Student: Which surface of the target, an oomycete riboflavin kinase, does this 89-residue minibinder cover?

Target: MGEIQALKDFIYLQAKVVEGFGRGGKQLGCPTANLSREDLGEKLEQLSTGIYCGWATVNGHGPYKAVASIGWNPYFKNEVKTVEPHLLHHFEEDFYGATLKLLICGYLRPEMNFPSLESLITAIQNDIKQSEVWLDQTQQSESKMDSFFQKQI

Starting binder: MKEMFRKNEGEDGFSEAFYELLRELIEVVKNDEVLSEEKRQEIMKKYEITEKELDQMLEILKKAKEKNGGKFEIYYQDFLRLQKVVLSN

Computed backbone of the complex, before any changes:
Amino acid sequence: MGEIQALKDFIYLQAKVVEGFGRGGKQLGCPTANLSREDLGEKLEQLSTGIYCGWATVNGHGPYKAVASIGWNPYFKNEVKTVEPHLLHHFEEDFYGATLKLLICGYLRPEMNFPSLESLITAIQNDIKQSEVWLDQTQQSESKMDSFFQKQI
Amino acid sequence: MKEMFRKNEGEDGFSEAFYELLRELIEVVKNDEVLSEEKRQEIMKKYEITEKELDQMLEILKKAKEKNGGKFEIYYQDFLRLQKVVLSN
């Protein structure tokens, strides 16, 4: 059984989801990746690429559990470290123009490539199961977490 | 189409329709297939995606293959970007 490692310092990221986010050809990266270079670059620069877990809100809704990939943008030669979150929540509708807030608190494993879709799916499913259990067991200081997620409502 | 990809999600938060679309597009890219206009329209209708969304997904998959010297491999971030093309999270 793999062990998720709590980050020494949690990483707090914020970005806006604009119309066309994830739909346009030039919006293949997450806006939070750009914020990590300029606004929180010290903390993100200290993190290895890899698979992480944490919590996220969308327009103050949540927080929801999340798994996030920190990696290099595949369209730029290691110039920009990117953060690609996956929220563990079913949304009934799109949240265009939403503010995404992401708290990264646990490290799962290194980045990996996969020779097949099926092997990738298996790895993702395992990451999700481990993250859900770990996040339930490792609830953090609620005042700081609450302040981050609720302050901008 | 967005309802198709949001409804029927498994425990991992991804729908079977999304997996089916990816399997089909991965085969296209692995075989270096040039899709006819008829086939493109068939895929777009079946999965209720736009031509822009189809082209974006194919571009991501082609770049994943290109990164590995023509051998297809897929990265976690590429998978998440593919989901973002058809969904918003």

Tutor: It covers a largely hydrophobic helix face, the neighbouring strands and several loops. The structures, and every verdict on whether binding rises, falls or holds, are computed rather than measured. Each trial alters the template, meaning the best design so far.

Student: Would p.Leu22Phe/p.Ile74Val/p.Gln83Arg disrupt binding to the target?

Tutor: Yes, binding is predicted to suffer. In the template, binder Leu22 rests against target Leu117, Ile74 against target Phe114 and Leu120, and Gln83 grazes target His86. The variant cannot be placed reliably, so its contacts are unknown and no single substitution can be blamed.

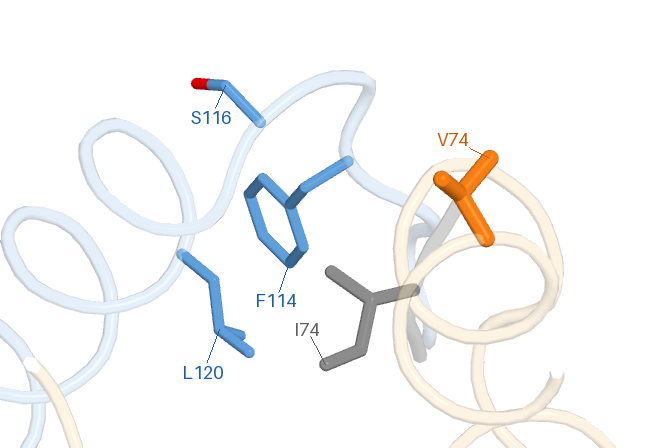
The p.Ile74Val substitution, overlaid on the template's pose, with the old side chain gray, the new one orange, and target Phe114, Ser116 and Leu120 blue. In every panel, a dashed line is a polar contact in that particular model; the text follows the consensus of the predictions, so the two can differ.

Student: Does p.Phe14Val/p.Ile26Val/p.Gln77Asp compromise recognition of the target?

Tutor: Yes, modelled recognition is compromised, and no dependable pose emerges. Binder Phe14 and Ile26 normally meet target His86 and Leu117, while Gln77 hydrogen-bonds to target Ser69 and Thr82. Valines may pack less fully, and aspartate could be repelled by target Glu84.

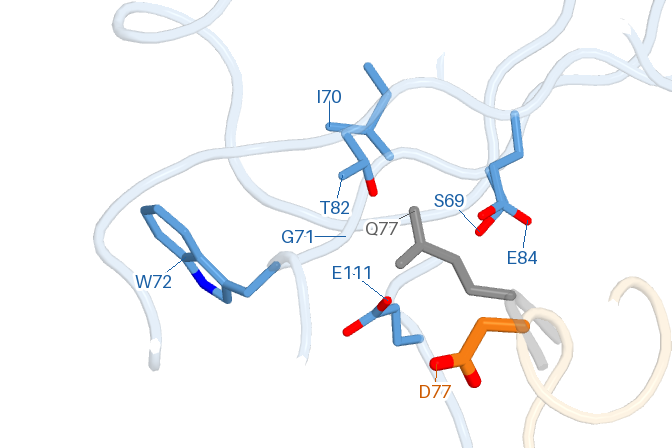
The p.Gln77Asp substitution among target Ser69, Gly71, Thr82 and Glu84.

Student: How does p.Glu9Leu stack up against the template on binding?

Tutor: Roughly level in the predictions, so the template stays. Leucine gives up glutamate's hydrogen bond to target His90 but still leans on that residue, suggesting the bond contributes little.

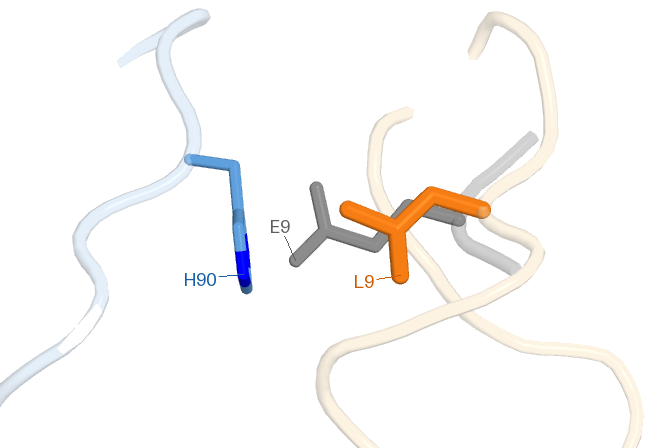
The p.Glu9Leu substitution beside target His90.

Student: Might p.Lys7Arg/p.Glu11Lys/p.Arg23Val be expected to bind more poorly?

Tutor: Yes, poorer binding is expected, with no trustworthy placement. Binder Lys7 and Glu11 have little contact to lose, but binder Arg23 forms a salt bridge with target Glu118. Removing that charge pair is a plausible cause, though it is not tested alone.

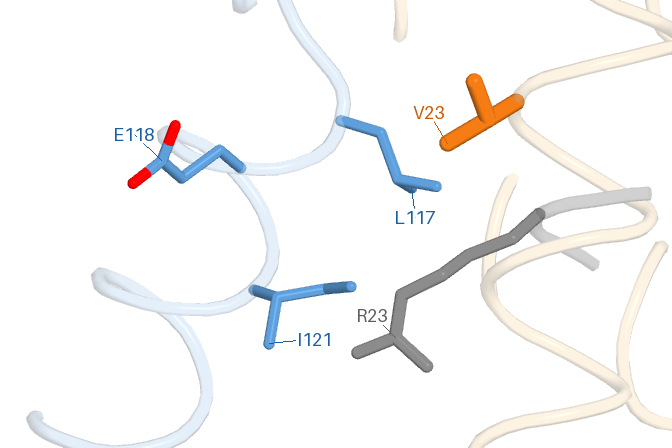
The p.Arg23Val substitution with target Leu117, Glu118 and Ile121.

Student: Would p.Lys2Gln disrupt binding?

Tutor: No, predicted binding looks undisturbed. Neither side chain at this loop position steadily touches the target, although the pose shifts and binder Phe14 reaches target Cys30. The template is unchanged.

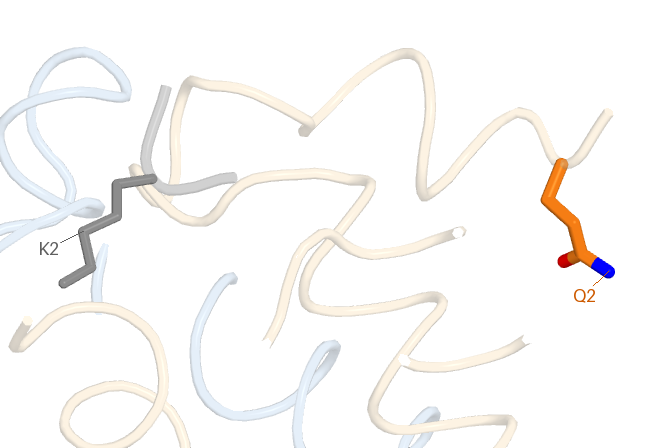
The p.Lys2Gln substitution, with the old binder overlaid on the new pose and no target residue near enough to draw.

Student: Does p.Glu9Tyr/p.Phe79Leu/p.Arg81Ala compromise recognition?

Tutor: No, predicted recognition improves greatly, and this becomes the template. The pose shifts, and binder loop position 9 leaves target His90 to lay its tyrosine against Gly29, Cys30 and Pro31. In binder helix 4, Leu79 touches target Leu120, where phenylalanine also reached Leu117 and Ile124. Binder Ala81 forfeits a salt bridge to target Glu84, keeps target Pro74 and adds target Tyr75. Smaller side chains may let the helix settle better, but the credit belongs to the set.

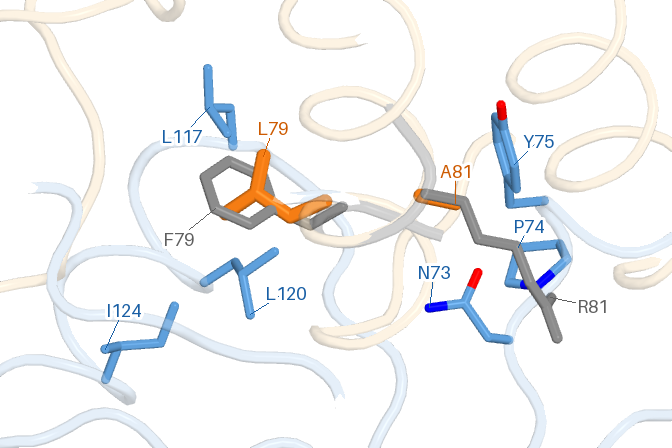
The p.Arg81Ala/p.Phe79Leu substitutions, with the old binder overlaid on the new pose, near target Pro74, Tyr75, Leu117, Leu120 and Ile124.

Student: How does p.Phe72Met compare with this template?

Tutor: It falls behind on computed binding. Both loop residues only brush target Phe114 and Pro115. Despite gains elsewhere, binder Tyr9 loses target Pro31 and binder Ile74 stops packing against target Phe114, so the ring may help shape its own loop.

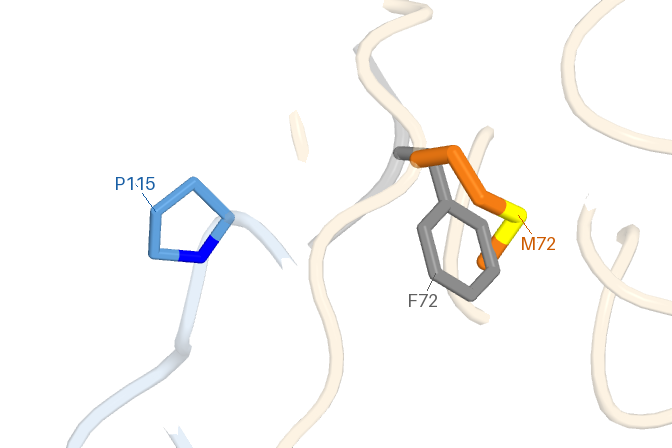
The p.Phe72Met substitution beside target Pro115.

Student: Might p.Gln83Tyr bind more poorly?

Tutor: Yes, much poorer binding is expected. Glutamine in helix 4 skims target Cys30 and Thr32, whereas tyrosine presses on Cys30 and Pro31. The pose shifts, breaking hydrogen bonds from binder Glu11 to target His86 and binder Gln77 to target Asn73. The ring may be too bulky here.

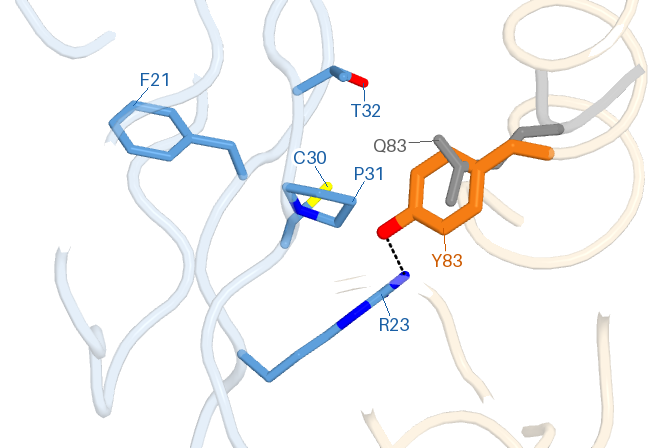
The p.Gln83Tyr substitution with target Cys30, Pro31 and Thr32.

Student: Would p.Gln77Tyr/p.Ala81Phe/p.Lys84Arg disrupt binding?

Tutor: Yes, modelled binding weakens. Binder position 77 trades hydrogen bonds with target Ser69 and Asn73 for ones with Gly71 and Thr82. Binder Phe81 loses target Pro74, and Arg84 meets target Phe21 without lysine's salt bridge to target Glu84. Any of these helix 4 changes could be responsible.

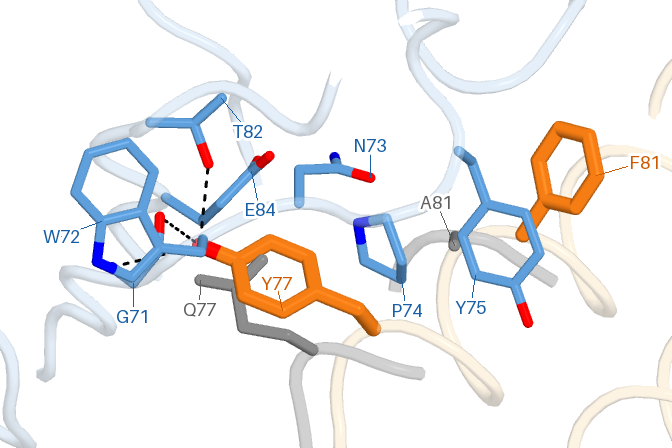
The p.Gln77Tyr/p.Ala81Phe substitutions among target Gly71, Asn73, Pro74, Tyr75, Thr82 and Glu84.

Student: Does p.Glu59Tyr compromise recognition?

Tutor: Yes, severely, according to the prediction. This helix 3 glutamate has no lasting target contact, while tyrosine meets target His86 and Ile124 in a different pose. The added ring may favor a competing, poorer arrangement.

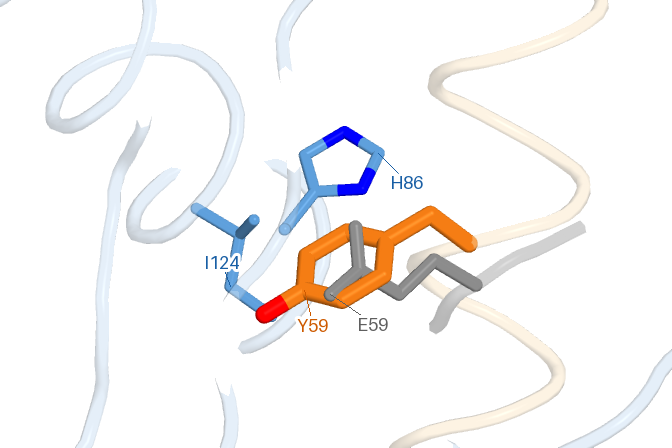
The p.Glu59Tyr substitution, with the old binder overlaid on the new pose, near target His86 and Ile124.

Student: Where does p.Glu73Arg/p.Gln77Leu/p.Gln83Val stand against the template?

Tutor: Far behind on predicted binding, with no reliable pose. In the template, binder Glu73 hydrogen-bonds to target Asn113, and Gln77 to target Ser69 and Asn73, while Gln83 makes only glancing contact. Leucine's side chain cannot replace Gln77's bonds, which may explain part of the loss.

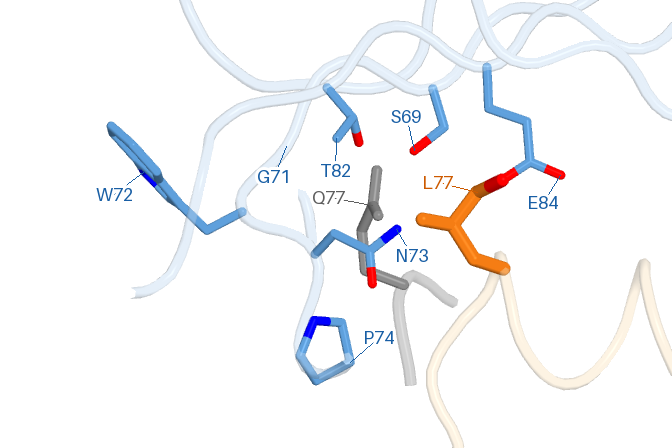
The p.Gln77Leu substitution among target Ser69, Gly71, Trp72 and Asn73.

Student: Might p.Asp12Trp/p.Gly13Tyr/p.Arg23Ile bind more poorly?

Tutor: Yes, far poorer binding is expected. Binder Asp12 and Gly13 only graze the target; Trp12 reaches target Ile124, but Tyr13 finds no steady partner. Binder Ile23 loses the salt bridge to target Glu118, and as the pose shifts, binder Tyr9 leaves target Cys30 and Pro31. Both loop bulk and lost charge could matter.

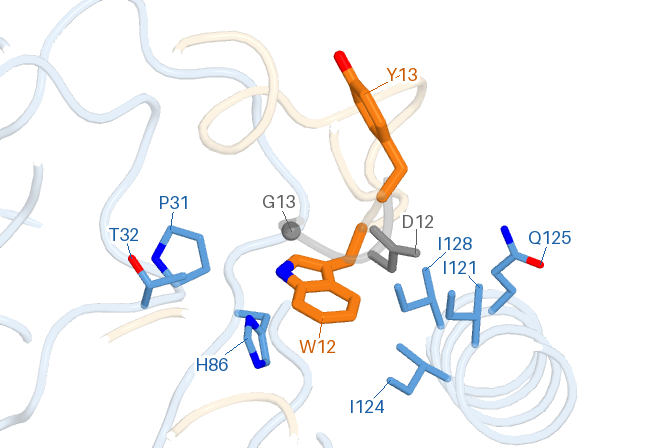
The p.Asp12Trp/p.Gly13Tyr substitutions with target Pro31, His86, Ile124 and Gln125.

Student: Would p.Tyr75Asn disrupt binding?

Tutor: No, it enhances predicted binding and becomes the template. The binder's loop tyrosine lies against target Met112 and Asn113; asparagine instead hydrogen-bonds to Asn113 and touches Glu111. The backbones of binder Tyr76 and Gln77 also gain hydrogen bonds to target Glu111. A small polar residue may let that carboxylate approach the start of helix 4, apparently outweighing the lost bonds from binder Glu73 to target Asn113 and binder Gln77 to target Asn73.

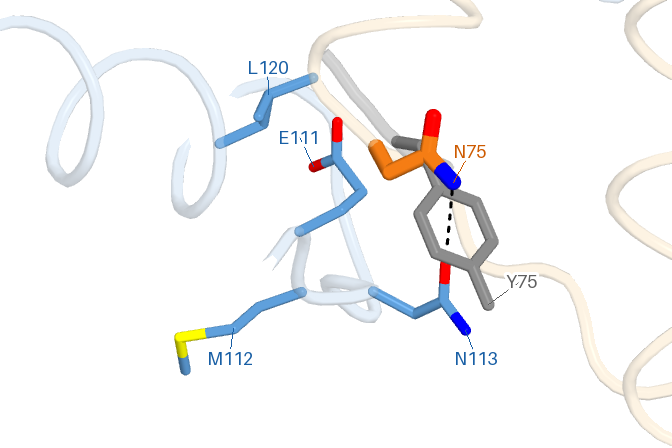
The p.Tyr75Asn substitution with target Glu111, Met112 and Asn113.

Student: Does p.Glu73Lys compromise recognition?

Tutor: No, computed recognition is essentially unaffected, and the template stays. Either side chain lies along target Asn113 and Phe114, so charge seems unimportant at this loop position.

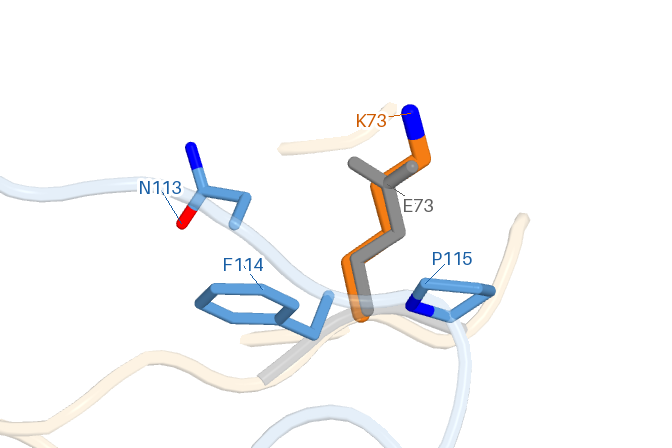
The p.Glu73Lys substitution beside target Asn113, Phe114 and Pro115.

Student: How does p.Tyr19Phe stack up against the template?

Tutor: About level on predicted binding, so it is not kept. From helix 1, both rings cover target Leu117 and Ile121, suggesting the hydroxyl is dispensable.

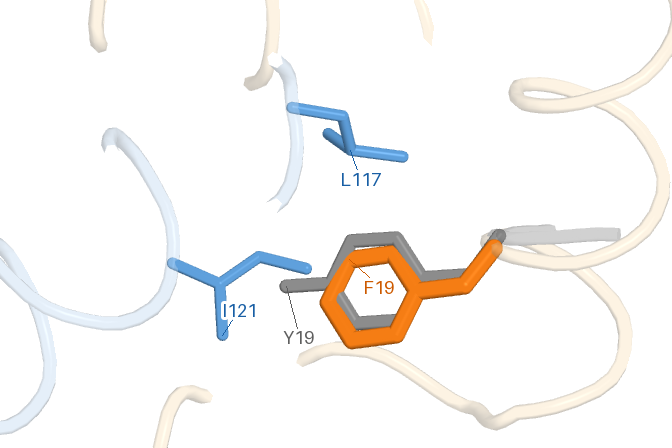
The p.Tyr19Phe substitution with target Leu117 and Ile121.

Student: Might p.Tyr19Trp bind more poorly?

Tutor: No, similar binding is expected, and the template stands. Tryptophan also covers target Leu117 and Ile121, so this hydrophobic patch seems to accept rings of different sizes.

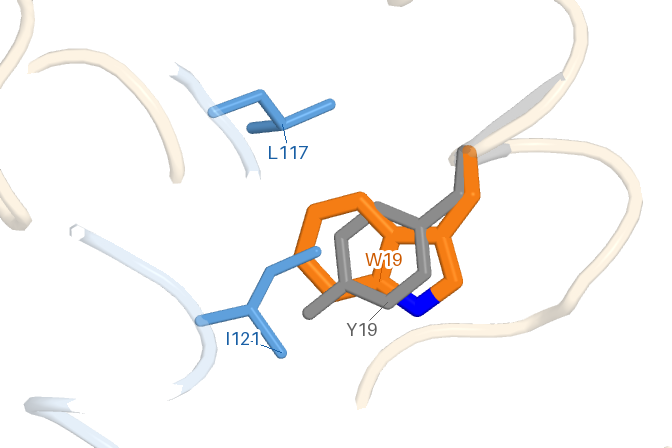
The p.Tyr19Trp substitution with target Leu117 and Ile121.

Student: Which design ranks highest overall?

Tutor: The one carrying p.Glu9Tyr/p.Tyr75Asn/p.Phe79Leu/p.Arg81Ala. Its predicted binding is far better than the starting binder's, and its interface is modelled with confidence.

Its sequence: MKEMFRKNYGEDGFSEAFYELLRELIEVVKNDEVLSEEKRQEIMKKYEITEKELDQMLEILKKAKEKNGGKFEINYQDLLALQKVVLSN

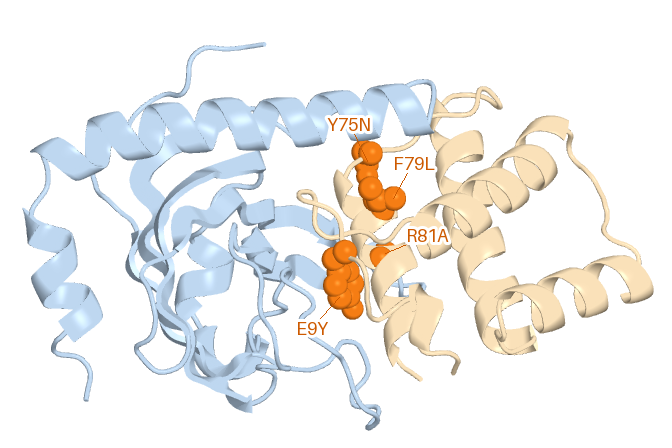
The whole final complex, with the target pale blue, the binder pale orange and side chains that differ from the start as orange spheres.

Student: What does this target want from a binder?

Tutor: The predictions favor hydrophobic cover for target Leu117, Leu120, Ile121 and Ile124, supplied by binder Leu22, Ile26, Ile74, Tyr76, Leu79 and an aromatic residue at 19. Binder Tyr9 and Ala81 fit against target loops, though their benefit is seen only together with Leu79.

Among polar contacts, they favor the small binder Asn75 beside target Glu111 and Asn113. They also favor keeping binder Gln77 against target Ser69, binder Arg23 against target Glu118 and binder Lys84 against target Glu84, although that evidence comes from combined substitutions.

They disfavor tyrosine at binder positions 59 and 83, methionine at 72, and possibly bulky residues at 12 and 13. A new contact seems to be worth little if it displaces the rest of the interface.